# Mutating a nanobody against a GTA-like protein

The target is a gene transfer agent (GTA) like protein from Nitrobacteraceae: MSAAHTAFFGDAEYTFRLTPALIVELEQKCGPIGLICHRVFNRQFAQSDISETIRLGLIGGGTDPKRAASLIAAYVADRPFAETWPIAAKTLERAWFGAPTHEEAKTT

The starting nanobody, numbered sequentially rather than by an antibody scheme: EVQLVESGGGLVQAGESLRLSCAASGSLSNFDQAGWYRQPPGKQREGVAAINSVGVKMYAESVKGRFAISKANAKNTVYLQMNSLRPEDTAVYYCKVDVGYDYYWGQGTQVTVSS

Co-folded model of the target and the binder:
């Protein structure tokens, strides 16, 4: 149901999906989802807006929670926001707008 | 809409190098990520390397130190330099670009590495 974002992140391609339950969990950490989206889309984010969105997105995309935590430590926690913000923003855009208007990416 | 055309594939011997090119029909200045993926015979497609809009380069562990991704914005082209090729690098290599809400894929170019 929830739309997913798929991208290369750190050392491989991963899927990022915020299910309804994961959105509730994100809100427990970072406040209302609408404000999280506003802050992230407008570059007014807290660090936790980025790291928790990515972590929970990974989990919703099928990454084991322990592995997701390791990925955050390796590729988010001490990395420039230029690397991490785009992943968080795209994850929230999928939650906000749903699946791509045109369709899934074509494959040969 | 973006069209992607891969080139530079071929048959080489182990230890040799190849350089793949991915030419885009549209501007890459608004892309979020551009990268290379490969599908080995009988296996699922896997990520190889990617570069984001600010120039951060990412690599699968199996190719670190041997492959290098780069982008020439003026030419709307993404490159993959593949050094020290091995038979297990044999695959169809695809270019992928993420722009806005869409993903675009090339048609693929065959790389075959003989021992």
């Amino acid at each position: 149901m929830s739309a997913a974002h798929t991208a290369f992140f750190g050392d491989a391609e991963y899927t990022f999906r915020l299910t309804p339950a994961l959105i509730v969990e994100l809100e427990q950490k970072c406040g209302p989802i609408g404000l999280i989206c506003h802050r992230v889309f407008n570059r007014q984010f807290a660090q936790s807006d980025i790291s928790e969105t990515i972590r929970l997105g990974l989990i919703g995309g099928g990454t084991d929670p322990k592995r997701a935590a390791s990925l955050i430590a390796a590729y988010v926690a001490d990395r420039p926001f230029a690397e991490t913000w785009p992943i968080a923003a795209k994850t929230l855009e999928r939650a906000w707008f749903g699946a791509p208007t045109h369709e899934e990416a074509k494959t040969t | 809409e973006v069209q992607l055309v891969e080139s530079g594939g071929g048959l080489v011997q182990a230890g040799e190098s190849l350089r793949l090119s991915c030419a885009a029909s549209g501007s890459l200045s608004n892309f979020d990520q551009a990268g290379w993926y490969r599908q080995p015979p009988g296996k699922q497609r896997e990520g190889v390397a990617a570069i984001n809009s600010v120039g951060v380069k990412m690599y699968a562990e199996s190719v670190k130190g041997r492959f290098a991704i780069s982008k020439a914005n003026a030419k709307n082209t993404v490159y993959l330099q593949m050094n020290s090729l091995r038979p297990e690098d044999t695959a169809v290599y695809y270019c992928k670009v993420d722009v806005g809400y869409d993903y675009y894929w090339g048609q693929g170019t065959q790389v075959t590495v003989s021992s």

All structures and effects on binding here are computed predictions, not measurements.

## K57->T/V99->L/Y103->D

Binder K57 and V99 have no steady target contact, while Y103 in CDR3 hydrogen-bonds to target H5, T6 and R94. What happens when all three change?

The modelled interface deteriorates, so the starting design remains the parent. D103 forms salt bridges with target K90 and R94, but the pose shifts and binder K96 loses its salt bridge to target E13. The new charge pairs apparently cannot replace the tyrosine's contacts.

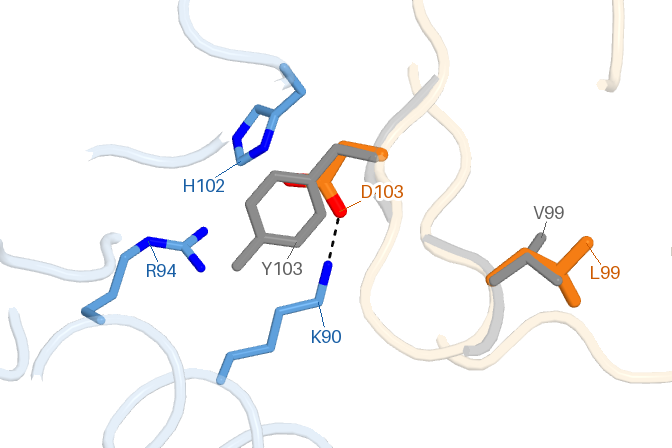
Y103->D and V99->L near target K90, R94 and H102, with the old binder overlaid on the new pose (old side chains gray, new orange, target blue). These views use one predicted model apiece and draw its polar contacts as dashes; only those that persist from model to model count as bonds in the text.

## M58->Q

In CDR2, binder M58 lies against target F8 and F9. How does a polar side chain of similar length fare?

The modelled interface improves, and this mutant becomes the parent. Q58 packs against target F8 and G10 and hydrogen-bonds to the G10 backbone, while binder N52 gains a bond to the backbone of target A82. The amide probably helps by adding a polar link while keeping contact with the ring.

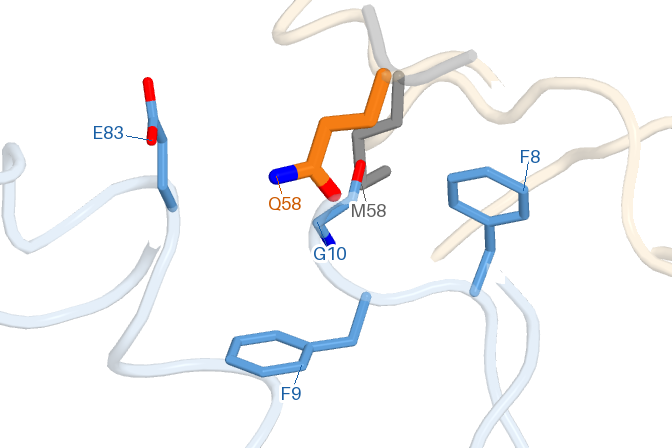
M58->Q with target F8, F9, G10 and E83.

## Y101->V/D102->Y/Y104->L

Binder Y101 rests on target E93 and F97, D102 hydrogen-bonds to target T101 and H102, and Y104 touches that histidine. What does rearranging these CDR3 aromatics do?

The modelled interface deteriorates. Y102 still meets the histidine, but L104 loses steady contact and V101 only grazes the target. Valine may be too short to reach the helix bearing F97.

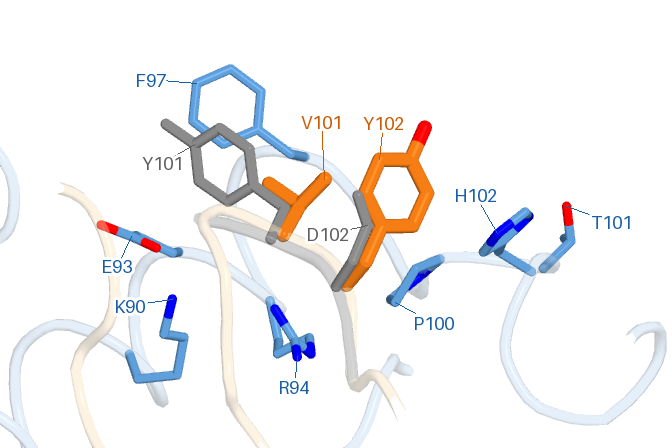
Y101->V and D102->Y with target E93, F97 and H102.

## K96->N/D102->Q/Y103->Q

Binder K96 and Y103 both hydrogen-bond to the backbone of target T6, and D102 to target T101 and H102. Can neutral amides take their places?

The modelled interface deteriorates sharply, and no reliable pose emerges. Removing two links to the same target strand may be the cause.

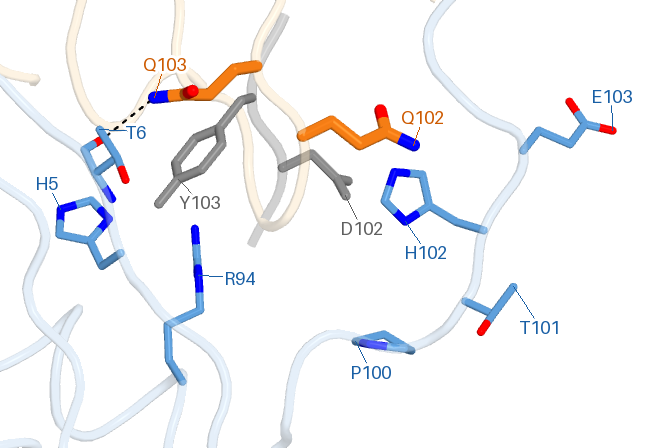
Y103->Q and D102->Q with target H5, T6, R94 and H102.

## N52->D/Q58->M/Y101->W

Binder N52 and Q58 bond to the backbone at target A82 and G10, respectively, while Y101 covers target E93 and F97. What comes of changing all three?

Here the modelled interface deteriorates. W101 keeps the tyrosine's packing, but both backbone bonds disappear, and D52 sits near the like-charged target E83. Undoing the helpful glutamine mutation likely contributes, so tryptophan cannot be judged separately.

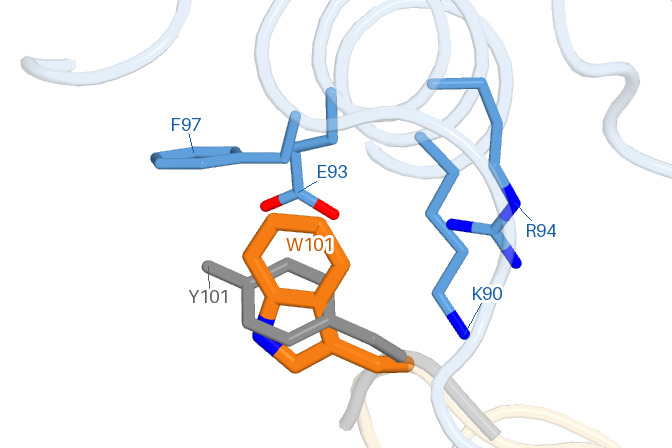
Y101->W with target E93, R94 and F97.

## V56->R/Q58->G/D102->L

Binder V56 touches target E83, Q58 meets target F8 and G10, and D102 bonds to target T101 and H102. How do arginine, glycine and leucine fare here?

A steep deterioration of the modelled interface follows, leaving the pose uncertain. Glycine has no side chain to offer the target strand, and arginine may be too bulky.

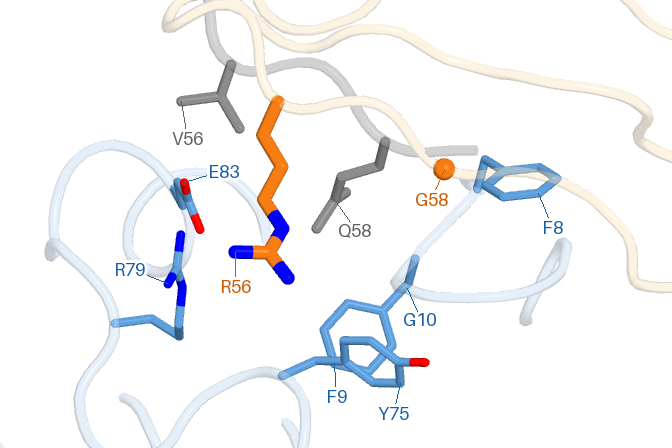
Q58->G and V56->R with target F8, G10, R79 and E83.

## V56->K/Q58->L/K96->H

Binder V56 contacts target E83, while Q58 and K96 bond to the backbone at target G10 and T6. What if the valine gains a charge and the other two change with it?

The modelled interface deteriorates severely, with no dependable placement of the binder. Leucine cannot form the glutamine's hydrogen bond and histidine lacks lysine's reach, which could loosen the hold on the strand.

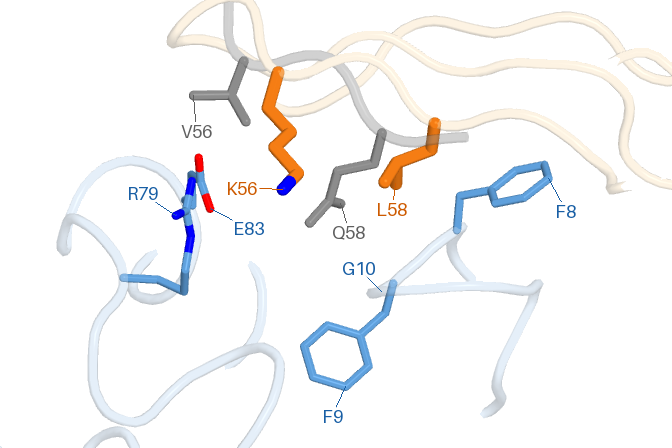
Q58->L and V56->K with target F8, G10, R79 and E83.

## D102->E

Binder D102 hydrogen-bonds to target T101 and H102. Does one extra carbon matter?

The modelled interface is essentially unchanged, and the parent stays. E102 touches the histidine without those hydrogen bonds, suggesting that they contribute little.

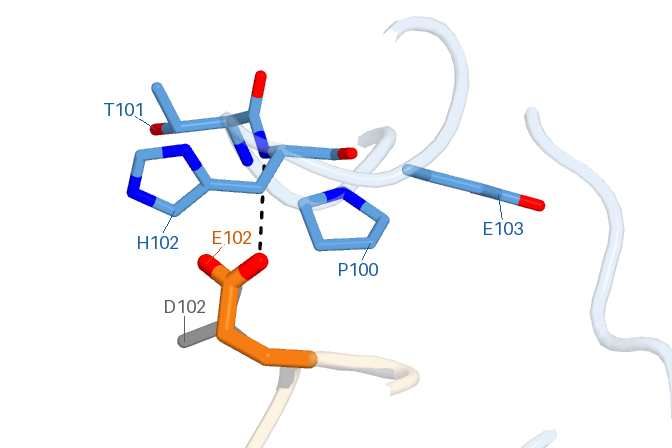
D102->E with target T101 and H102.

## G100->S/Y101->V/Y104->I

The backbone of binder G100 bonds to target K90, Y101 lies on target E93 and F97, and Y104 meets target H102. What do serine and two branched side chains do here?

The modelled interface deteriorates. S100 preserves the backbone bond, but V101 only brushes the target and I104 has no lasting contact. Lost aromatic packing is again a plausible cause.

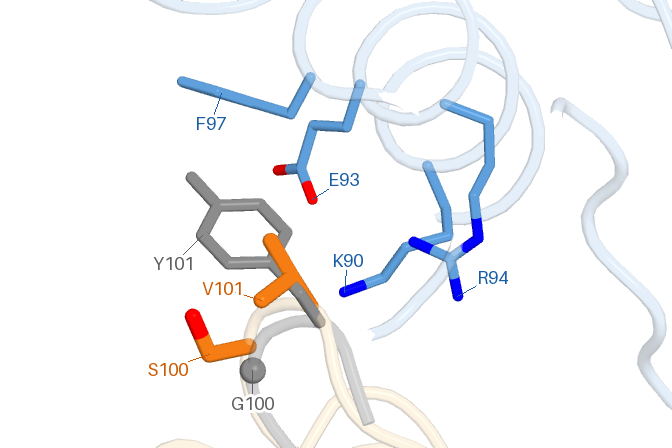
Y101->V and G100->S with target K90, E93, R94 and F97.

## A34->I/N52->L/D102->Y

Binder A34 in CDR1 has no steady target contact, N52 bonds to target A82, and D102 to target T101 and H102. What is the effect of larger, more hydrophobic residues?

The modelled interface improves, and all three mutations pass into the new parent. L52 packs against target E83, Y102 against target P100 and H102, and binder V54 now reaches target A82. I34 stays out of contact. Added packing may outweigh the lost hydrogen bonds, though no single mutation can be credited.

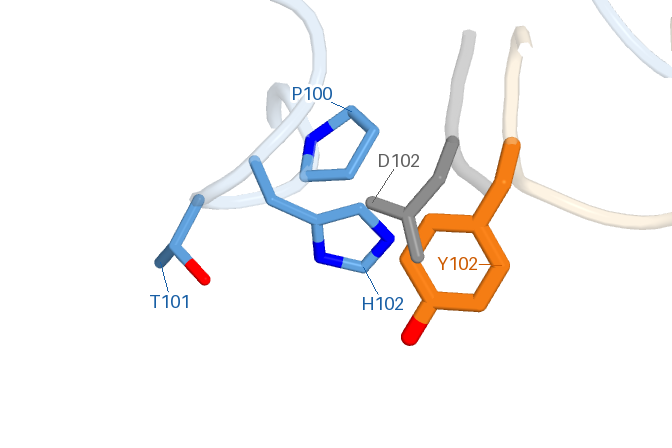
D102->Y with target P100, T101 and H102.

## V56->A

Binder V56 leans on target E83. What happens when it shrinks?

The modelled interface holds about level, and the parent keeps valine. A56 still touches the glutamate, so a methyl group seems sufficient.

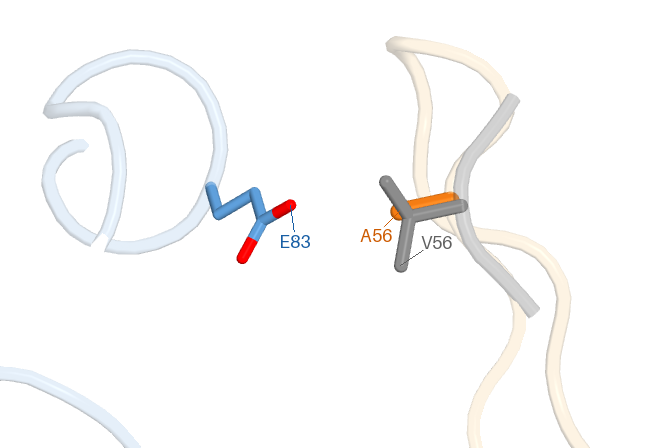
V56->A with target E83.

## S53->I/Y101->I/Y103->M

Binder S53 skims target A82, Y101 covers target E93, F97 and P100, and Y103 bonds to target H5, T6 and R94. Can nonaromatic hydrophobic residues stand in?

The modelled interface deteriorates greatly, and no trustworthy pose results. Hydrophobicity alone probably cannot replace the tyrosines' flat rings and hydroxyl groups.

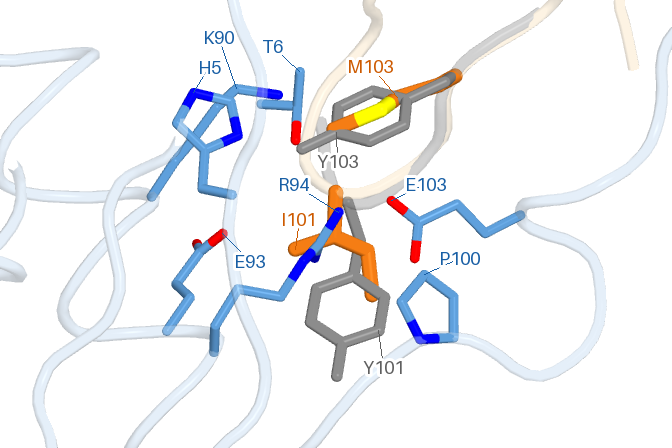
Y101->I and Y103->M, overlaid on the parent's pose, with target H5, T6, E93 and R94.

## V56->A/K57->T/V99->K

Binder V56 touches target E83, K57 has no steady contact, and V99 only grazes target K90. What do these mutations do together?

The modelled interface improves, making this mutant the parent. A56 still meets the glutamate, while T57 and K99 have no steady target partners. Alanine alone made little difference, which points to the other two or the combination, but the contacts do not explain the gain.

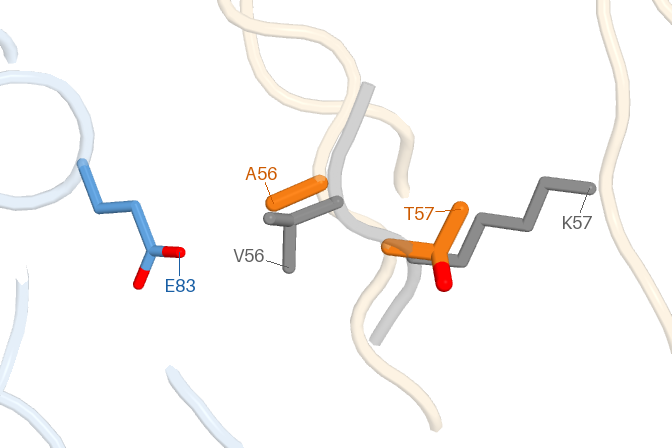
V56->A and K57->T with target E83.

## Q58->L/D98->Y/Y101->I

Binder Q58 meets target F8 and G10, D98 lightly touches target H5, T6 and A7, and Y101 covers target E93, F97 and P100. How does this more hydrophobic set fare?

The modelled interface deteriorates markedly, without a reliable pose. Losing the glutamine's amide and the tyrosine's ring may weaken two separate patches at once.

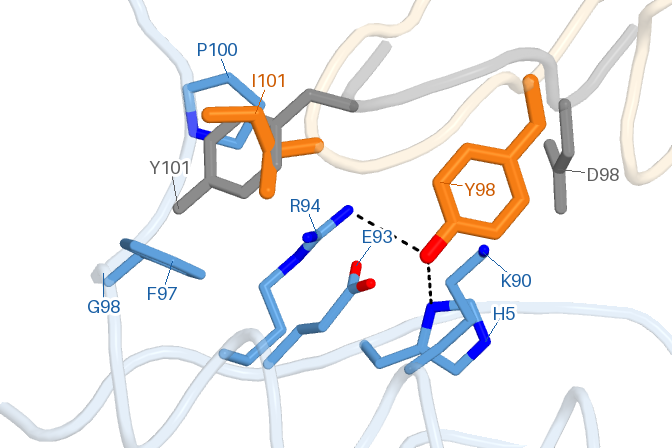
Y101->I and D98->Y with target H5, E93, F97 and P100.

## V54->A/G100->R/Y103->V

Binder V54 rests on target A82, G100 bonds to target K90, and Y103 to target H5 and T6. What follows from enlarging one and shrinking two?

Overall, the modelled interface deteriorates. R100 reaches target W85 and forms a salt bridge with target E93, but binder Y101 loses its contact with that glutamate. A54 makes only faint contact, and V103 meets target E103 instead of the strand. The new contacts seem to displace more useful ones.

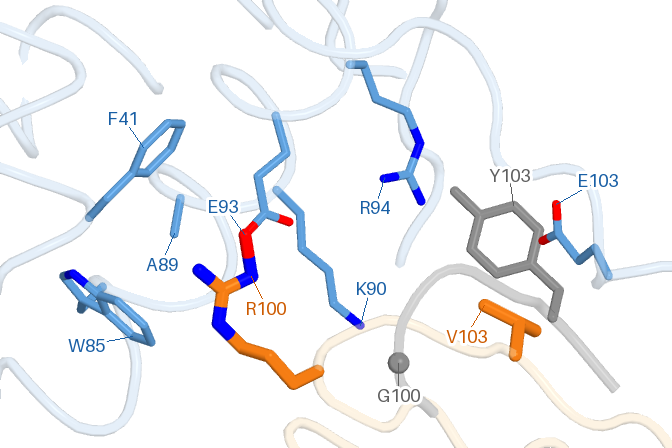
Y103->V and G100->R with target W85, E93 and E103.

## Y102->E

Binder Y102 packs against target P100 and H102. What does an acid do in its place?

Little changes in the modelled interface, and the parent keeps tyrosine. E102 hydrogen-bonds to target T101 and H102, so this loop appears to accept either polar bonds or ring packing.

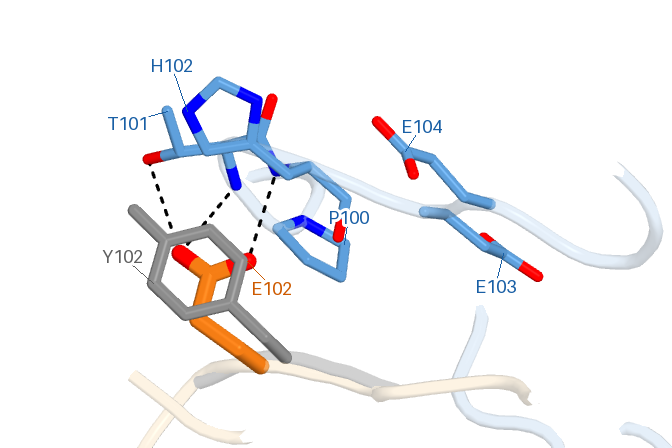
Y102->E with target P100, T101 and H102.

## A56->R/Y101->M/Y103->E

Binder A56 touches target E83, Y101 covers target E93, F97 and P100, and Y103 bonds to target H5 and T6. How do two charges and a methionine compare?

The modelled interface deteriorates sharply. R56 and E103 form salt bridges with target E83 and R94, respectively, but R56 also approaches the like-charged target R79. M101 keeps only part of the tyrosine's packing, and the bonds to target H5 and T6 vanish. These costs probably outweigh the salt bridges.

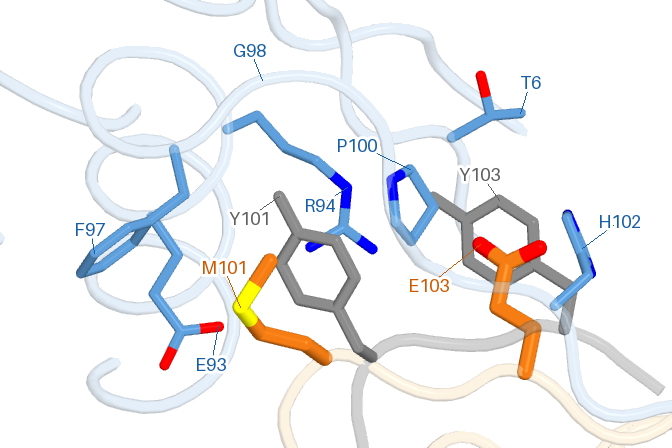
Y103->E and Y101->M with target T6, E93, R94 and F97.

## What this target favors

The best design carries A34->I/N52->L/V56->A/K57->T/M58->Q/V99->K/D102->Y, and its confidently modelled interface is far better than the starting one.

Its sequence: EVQLVESGGGLVQAGESLRLSCAASGSLSNFDQIGWYRQPPGKQREGVAAILSVGATQYAESVKGRFAISKANAKNTVYLQMNSLRPEDTAVYYCKVDKGYYYYWGQGTQVTVSS

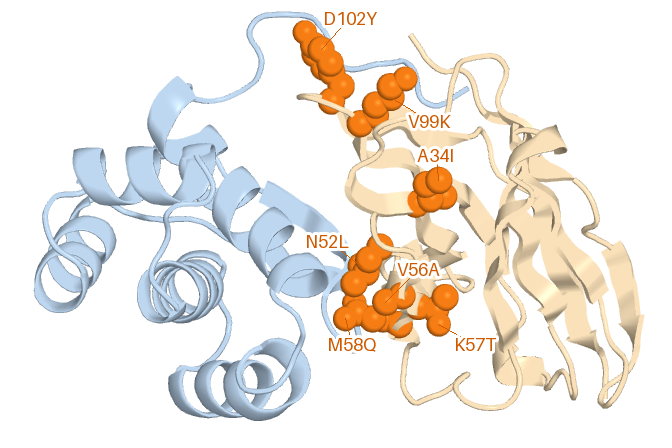
The final complex, with the target pale blue, the binder pale orange and the mutated side chains as orange spheres.

The predictions favor hydrogen bonds along the target strand from H5 to G10, supplied by binder Q33, Y37, Q58, K96 and Y103. Glutamine at 58 has the clearest support, since it helps as a single mutation. On the target helix carrying K90 to F97, binder D32 provides a salt bridge, G100 a backbone bond and Y101 broad aromatic packing.

Near target A82 and E83, the predictions favor modest hydrophobic side chains, as at binder L52, V54 and A56. Binder position 102 is more permissive, accepting tyrosine or an acid.

Avoid replacing binder K96, Y101 or Y103, or placing a long basic residue at 56. Every mutant that does so is predicted to fare worse, though each also carries other mutations. New salt bridges are a poor trade in these models when they cost aromatic packing or hydrogen bonds to the strand.